A tryptophan on one of the target's helices, with a phenylalanine right beside it, was the landmark of this largely hydrophobic site. The target was a transcription factor domain-containing protein from Tulasnella calospora MUT 4182, possibly just one domain of it, and the binder was a 63-residue minibinder with two helices at the interface. Every structure and outcome here came from computational prediction, not from measurement.

Target sequence: MLLNHPTLTTDSWTLYIKASILISMVRSFNSRHWIFAASKDSEMSPASHGSPTESEEFRHLDQLIASFTANIPRAFRDPVGTKVDPLLYMVHLLPHVAMIQLHDPHAKPDSPNDYSTRQMLAATRSILDLIYKLCGTTYDLLHMDHSCSFGWFLAGASIIRFLKVKIDAKDGEEVMRLEQELGIVKYTHSI

Starting binder: MSIKRRNILIVARYFALAWKEAEEIARRYPELSKKTPEERRRNMARFLRRFGATDEEIEELLR

Structure prediction before any mutation:
């Protein structure tokens, strides 16, 4: 059970495996529904369903990813606490990657009340928070798990997507509000 | 260069990679963007500056 973390058998490695399963489930869901939607030629199928976001599987994945983060045991909730734990960092990063990947096909960046848009923004903010926490340490990022770079890249892509919409509207106040909602802060690192 | 400084630049390189991929799409499908390449670059530079890159570093990242 992905949400059950028995004390005696749980460590950063077992949590990492479970978080990796979330990624696989989302990618499998997206693949099945993008292939289906892209090859949609169901002229004799008028009940061809609406968007994948209305399916039970989509709702289950969305809830499962959110519950995974919420159920991380207290002992494992700070990947950069007294020492940076690269594997535990991935445990916290991957659910947000999964959430972005699940919602990205459905997000409408020009619709701030859209559920998938809000979920992507929240996950992007969470990844930025993880980046800021890690960059506030002296831990050598060259020693991080190689796949961290995909999460950082994905947050960048998400930010670019949301900024593009506001800039195209020429609304400087909205750009500033988006940057505030994402927690984008000036990082000044002087030695 | 301090480790914290280098770490900022490591992450910024991945942000710049995401931008370069978005720029390739905009080059291939110019109808998908209402902004000039110069405007898009300026906006990305603003983001990288707020993230902590210097103007010299931004020039290299977005080359």
């Amino acid at each position: 059970m992905l949400l059950n973390h028995p004390t005696l058998t749980t460590d950063s490695w077992t949590l990492y495996i479970k978080a990796s399963i979330l990624i696989s489930m989302v990618r499998s869901f997206n693949s099945r529904h993008w292939i289906f939607a892209a090859s949609k030629d169901s002229e004799m199928s008028p009940a061809s369903h609406g968007s994948p976001t209305e399916s039970e599987e989509f709702r289950h994945l969305d809830q499962l990813i959110a519950s995974f983060t919420a159920n991380i045991p207290r002992a494992f909730r700070d990947p950069v606490g007294t020492k940076v734990d690269p594997l535990l960092y991935m445990v916290h990063l991957l659910p947000h990657v999964a959430m972005i990947q699940l919602h990205d096909p459905h997000a409408k960046p020009d619709s701030p009340n859209d559920y998938s848009t809000r979920q992507m923004l929240a996950a992007t903010r969470s990844i930025l928070d993880l980046i800021y926490k890690l960059c506030g340490t002296t831990y050598d990022l060259l020693h991080m798990d190689h796949s961290c770079s995909f999460g950082w890249f994905l947050a960048g892509a998400s930010i670019i997507r949301f900024l593009k919409v506001k800039i195209d509207a020429k609304d400087g106040e909205e750009v500033m509000r988006l940057e505030q909602e994402l927690g984008i802060v000036k990082y000044t690192h002087s030695i | 260069m301090s480790i914290k400084r280098r770490n900022i630049l490591i992450v910024a390189r991945y942000f710049a990679l995401a931008w370069k991929e978005a720029e390739e799409i905009a080059r291939r499908y110019p109808e998908l963007s209402k902004k000039t390449p110069e405007e898009r670059r300026r906006n990305m530079a603003r983001f990288l500056r707020r993230f902590g890159a210097t103007d010299e570093e931004i020039e290299e990242l977005l080359r």

The starting design served as the initial lead, and each variant was built on the current lead and compared with it. Edits always refer to the binder.

The first edit was M44F, in helix 2, where the methionine rested against the target's I160. What this variant did to predicted binding was improve it. F44 kept the I160 contact and the binder's I8 reached the target's C135, although K35 lost a hydrogen bond to the backbone of target I167. A broad, rigid ring probably covered the isoleucine better than a flexible methionine. M44F was carried forward.

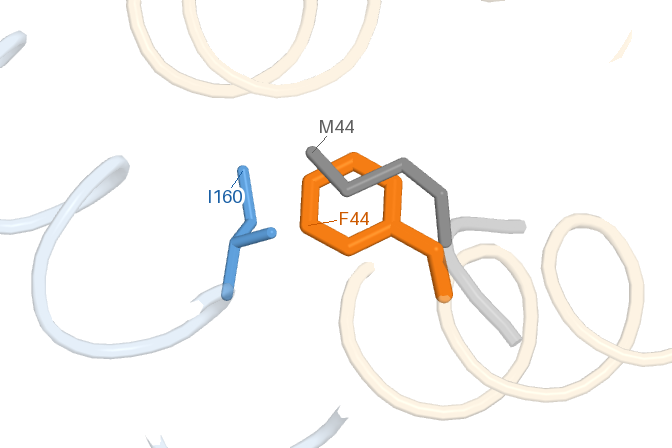
M44F beside target I160, with the old side chain in gray, the new one in orange and target residues in blue. These views use one predicted model apiece and draw its polar contacts as dashes; the text goes by what most predictions agree on, which may be fewer bonds.

K35Q+R40K changed a loop lysine that lay against target I167 and D168, and a helix 2 arginine with no steady target contact. The predicted binding outcome was a gain. Q35 moved to target K164, while K40 still made no lasting contact. The binder's A22, N43 and F44 picked up target I160, V165 and I159, respectively. Removing a positive charge near K164 may have helped, but neither edit was tested alone. Both entered the current lead.

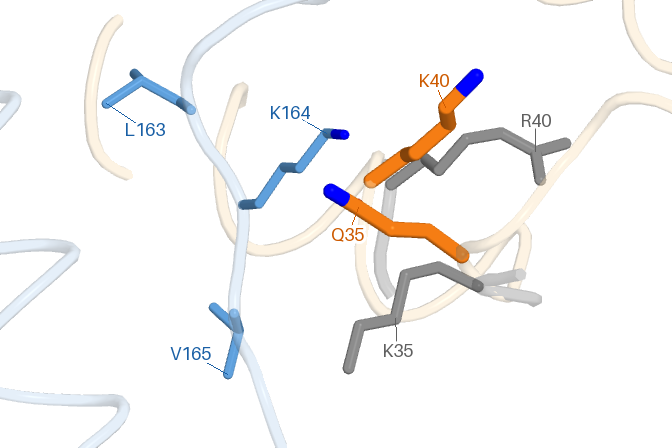
K35Q+R40K near target L163, K164 and V165, with the old binder laid onto the new pose.

F44V+G52H replaced the ring covering target I159 and I160, along with a loop glycine that had no steady partner. With these edits in place, the binder was predicted to underperform the current lead by a wide margin. No reliable pose emerged. Valine may have been too short to cover the isoleucines, or the loop may have needed glycine's flexibility.

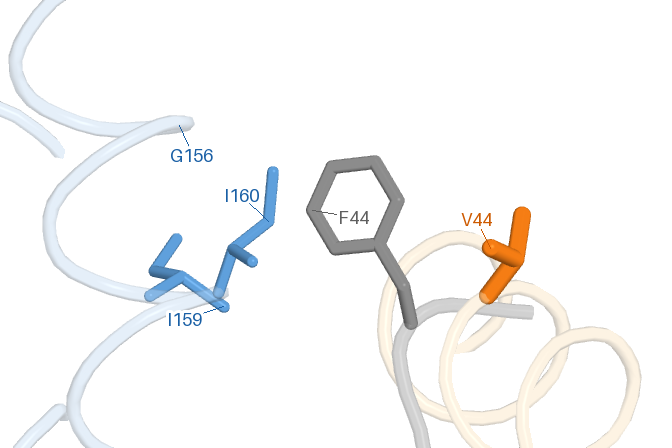
F44V laid onto the earlier design's pose, with target G156, I159 and I160.

R50A removed a helix 2 arginine that formed a salt bridge with target E179 and packed on I184, while its backbone hydrogen-bonded to that of Y187. Modelled binding suffered badly. A50 only grazed target I184 and T188, and the recently gained contacts of binder A22, N43 and F44 disappeared. In this background the arginine may have helped hold helix 2 in position, so it stayed.

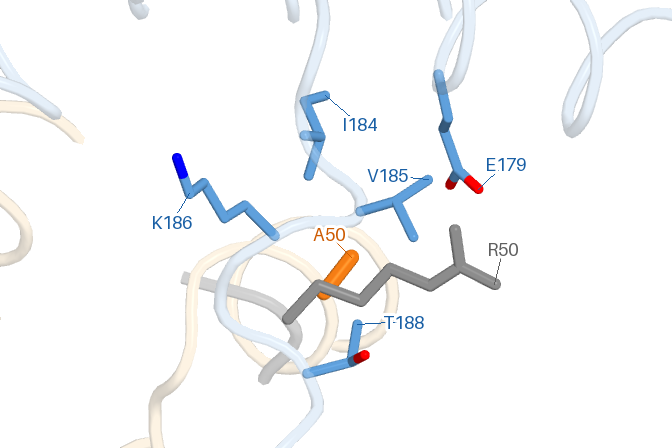
R50A with target E179, I184, V185, K186 and T188.

E21A shortened a helix 1 glutamate that leaned on the target's F153. In the model, this appeared to leave the binder worse at binding. A21 hardly reached the ring, which suggested that the glutamate's carbon stem had supplied useful packing despite its charged tip.

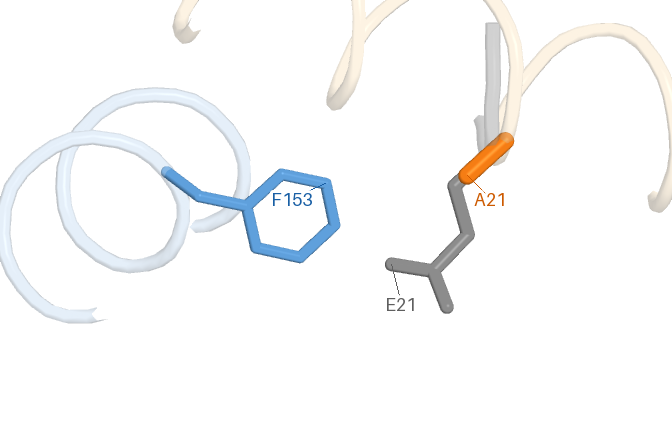
E21A next to target F153.

E39M changed a helix 2 glutamate that only brushed target V165 and I167. Predicted affinity turned out much lower. M39 made just a glancing contact with I167. The binder's loop gained hydrogen bonds to target K164, but A22, N43 and F44 lost the same contacts as with R50A. The added hydrophobic group apparently found little to pack against, though that alone hardly explained so large a drop.

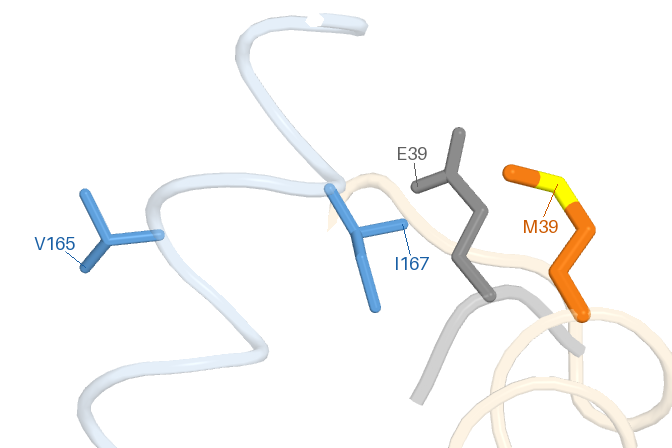
E39M near target V165 and I167.

I10L altered a helix 1 residue that sat against target L142. What it did to computed binding was essentially nothing. L10 packed on the neighboring L141 instead, seemingly trading one leucine contact for an equivalent one. The current lead kept I10.

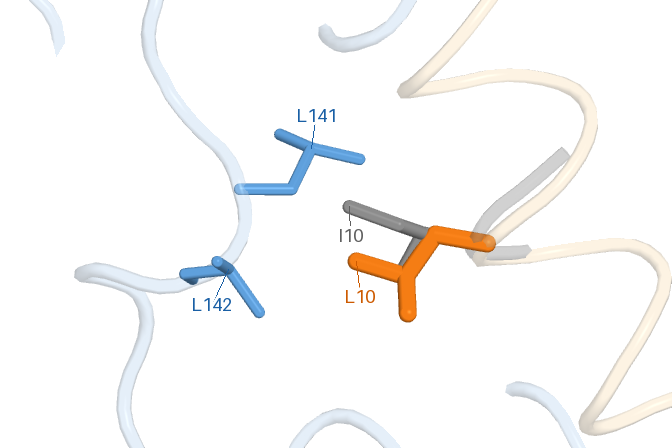
I10L with target L141 and L142.

Y14L+K34Q replaced a helix 1 tyrosine lying on target S149 and W152, and a loop lysine salt-bridged to target D110. The predicted outcome was a heavy loss. L14 still touched both of the tyrosine's partners, but Q34 lost the salt bridge and merely skimmed target D168. Binder F15, A18 and A22 each lost a contact too. The smaller surface against the tryptophan, the missing charge pair, or both could have been responsible.

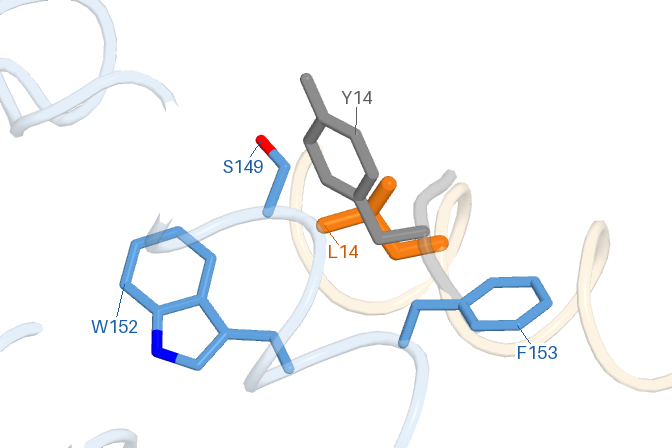
Y14L against target S149, W152 and F153.

I8K+F44M changed a helix 1 isoleucine that packed on target Y187 and returned the ring over I159 and I160 to methionine. This binder fell far short of the current lead in the prediction. K8 lay against target C135 and I191, while M44 touched only I160. Methionine had already proved the lesser choice at 44, and a charge among nonpolar neighbors plausibly added to the cost.

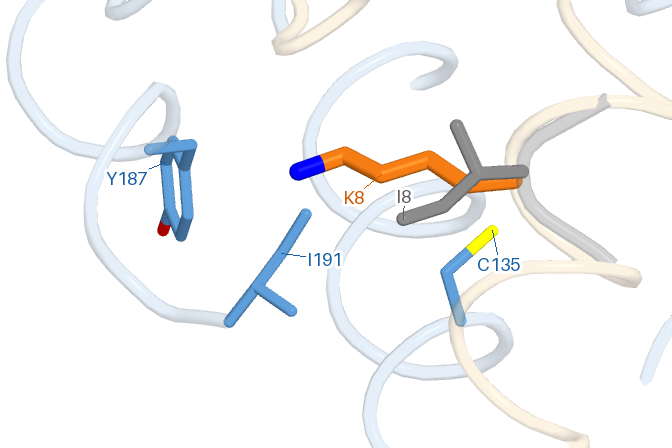
I8K with target C135, Y187 and I191.

Y14T+F51M took away two rings, the tyrosine on target S149 and W152 and a helix 2 phenylalanine on target I131 and Y132. Modelled binding suffered sharply. T14 kept its partners and added F153, whereas M51 left its patch and only brushed Y187. Uncovering I131 and Y132 was a plausible cause, but the smaller residue at 14 could also have contributed.

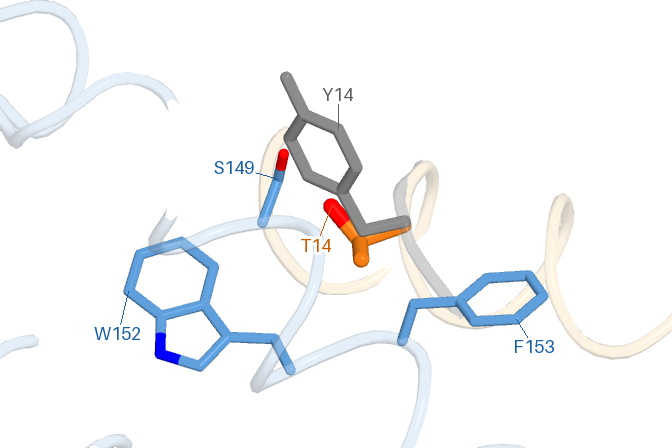
Y14T beside target S149, W152 and F153.

Y14R+F51Q swapped the same two rings, on S149 and W152 and on I131 and Y132, for a charged and a polar side chain. In the model, this left the binder far worse at binding, with no dependable pose. Pressing such groups onto mostly nonpolar patches probably cost them their water without offering enough in return.

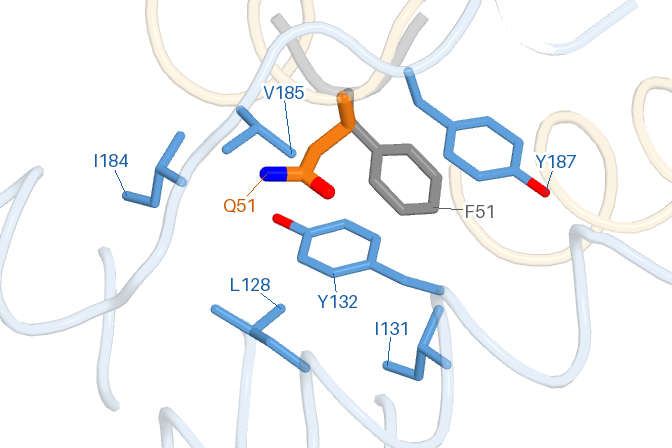
F51Q laid onto the earlier design's pose, with target L128, I131, Y132, I184, V185 and Y187.

E21Y revisited the glutamate resting on target F153. Predicted affinity turned out about unchanged, and E21 was retained. Y21 packed on the same ring. Taken with E21A, this suggested that the position needed enough length to reach F153 but gained nothing extra from being aromatic.

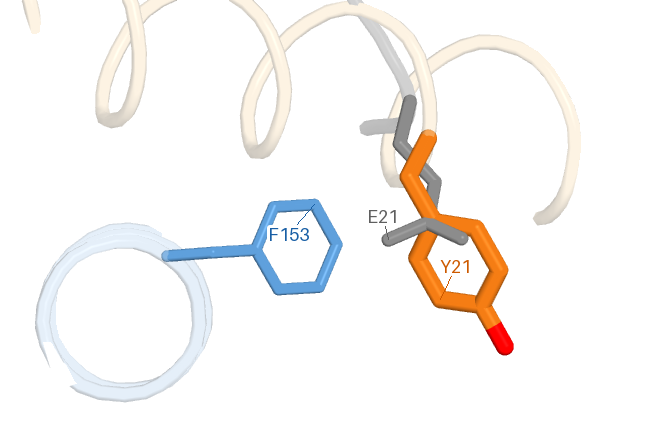
E21Y next to target F153.

A18Y+K34Y enlarged a helix 1 alanine nestled against target F153, G156 and A157, and replaced the lysine paired with D110. What this did to predicted binding was reduce it greatly. The model found no trustworthy pose. Glycine and alanine let the target helix come very close here, so a tyrosine probably had no room, though the lost salt bridge could have mattered too.

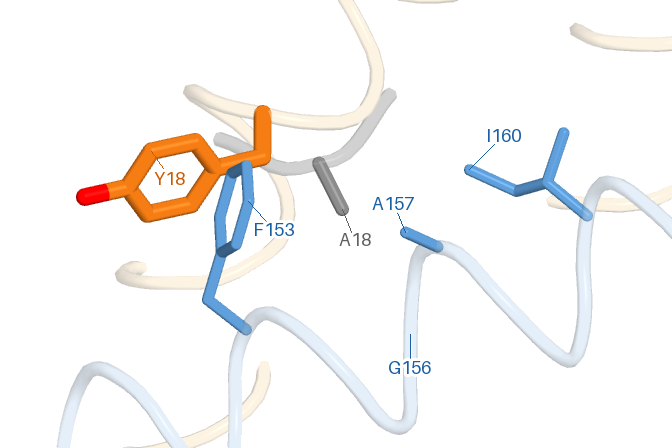
A18Y laid onto the earlier design's pose, with target F153, G156, A157 and I160.

Y14P+R50A removed the tyrosine on target S149 and W152 together with the arginine bridging to E179. The computed outcome was a large loss. P14 touched S149, W152 and F153, and A50 only skimmed the stretch from I184 to T188. Binder I3 and K4 lost contacts with target residues 136 to 138, consistent with proline distorting helix 1. However, R50A alone had already produced a large drop.

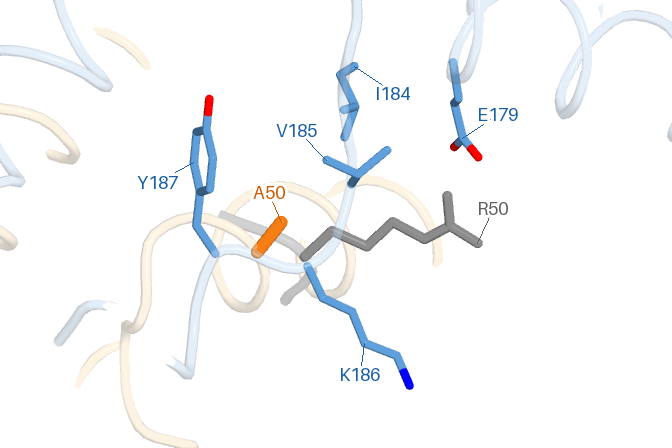
R50A with target E179, I184, V185, K186 and Y187.

N7W+A18I changed two helix 1 residues: an asparagine hydrogen-bonded to the backbone of target Y139 and L141, and the alanine against F153, G156 and A157. With both in place, the binder was predicted to trail the current lead badly, and it had no convincing pose. Tryptophan could not be expected to reproduce the amide's hydrogen bonds, and a branched isoleucine likely crowded the tight spot at 18.

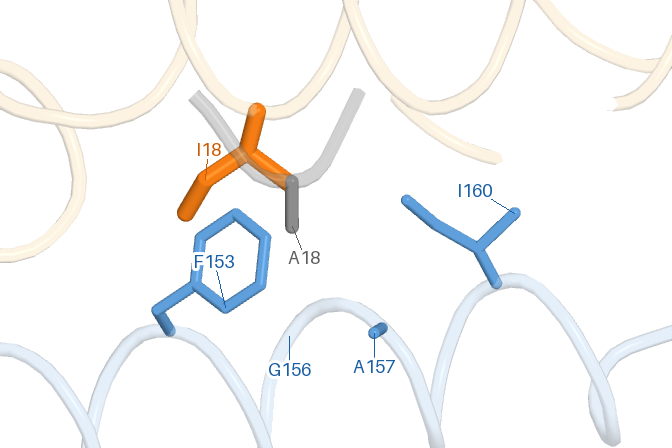
A18I laid onto the earlier design's pose, with target F153, G156, A157 and I160.

K34Y+F44Y replaced the lysine paired with target D110 and added a hydroxyl to the ring on I159 and I160. Predicted binding suffered severely, and no pose could be trusted. The hydroxyl may have been unwelcome among the isoleucines, but K34Y had also been present in an earlier large loss, so the cause stayed open.

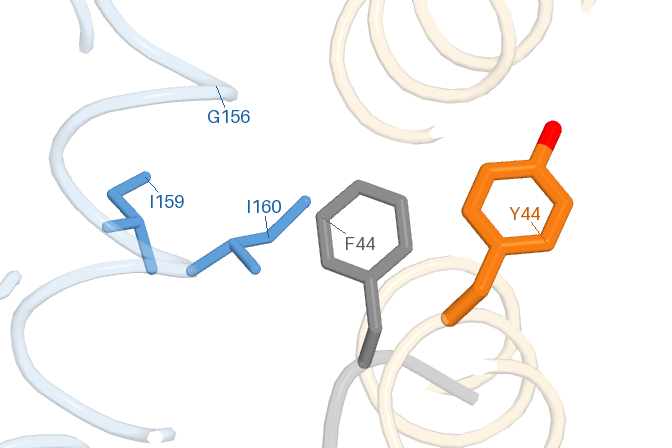
F44Y with target G156, I159 and I160.

F15M+R50A changed a helix 1 phenylalanine that packed on target I131, W152 and G156, plus the arginine bridging to E179. In the model, the pair appeared to leave the binder better at binding, and it became the current lead. M15 kept W152 and G156, A50 barely met I184 and Y187, and the binder's K34 gained packing and a backbone hydrogen bond with D110. Since R50A alone had been so costly, F15M evidently changed the picture, perhaps because a flexible side chain let the helices settle differently. The contacts did not fully explain this, and F15M was never tried with R50 intact.

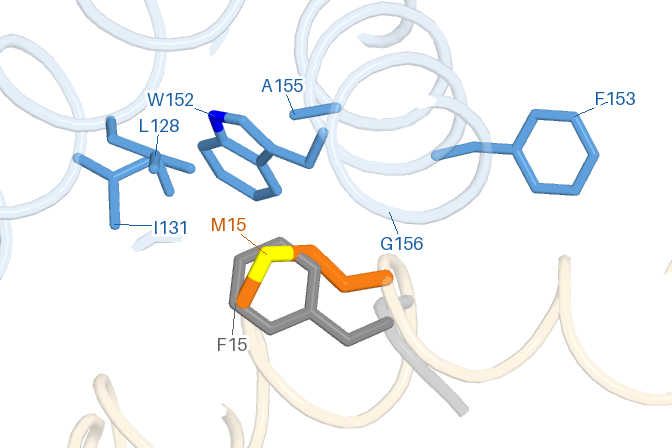
F15M among target L128, I131, W152, F153, A155 and G156.

That variant was the best overall. It carried F15M+K35Q+R40K+M44F+R50A, had a confidently modelled interface, and was predicted to bind far better than the start.

Final binder: MSIKRRNILIVARYMALAWKEAEEIARRYPELSKQTPEEKRRNFARFLRAFGATDEEIEELLR

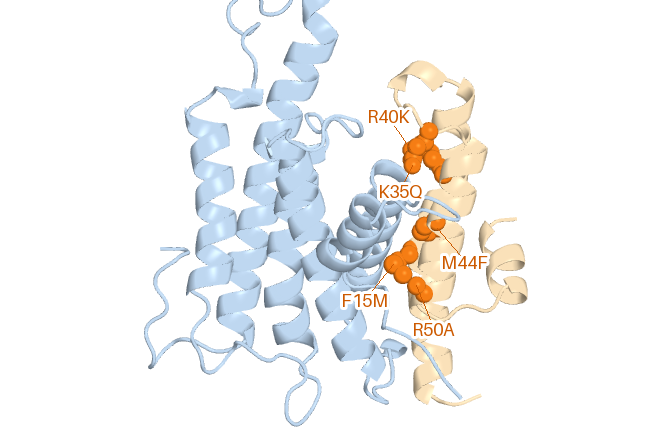
The final complex, with the target in pale blue, the binder in pale orange and side chains that differ from the start as orange spheres.

The predictions favored a binder that covered this target's hydrophobic surface with closely fitted side chains. On helix 1, that meant nonpolar I8 and V11 near target C135, Y14 and M15 on W152, a small A18 against F153 and A157, and a residue at 21 long enough to reach F153. Position 10 accepted isoleucine or leucine. On helix 2, the favored set was aromatic: F44 on target I159 and I160, F47 on L128, I159 and I184, and F51 on I131 and Y132. Polar residues secured the edges, with binder K4, N7, Q35 and N43 hydrogen-bonding to target backbone and K34 meeting D110.

The predictions argued against alanine at 21, methionine at 39 or 44, and removing R50 without the accompanying F15M. They also disfavored bulk at 18, charge at 8, and replacing N7, Y14, K34 or F51, though those warnings rested on paired edits and were less certain.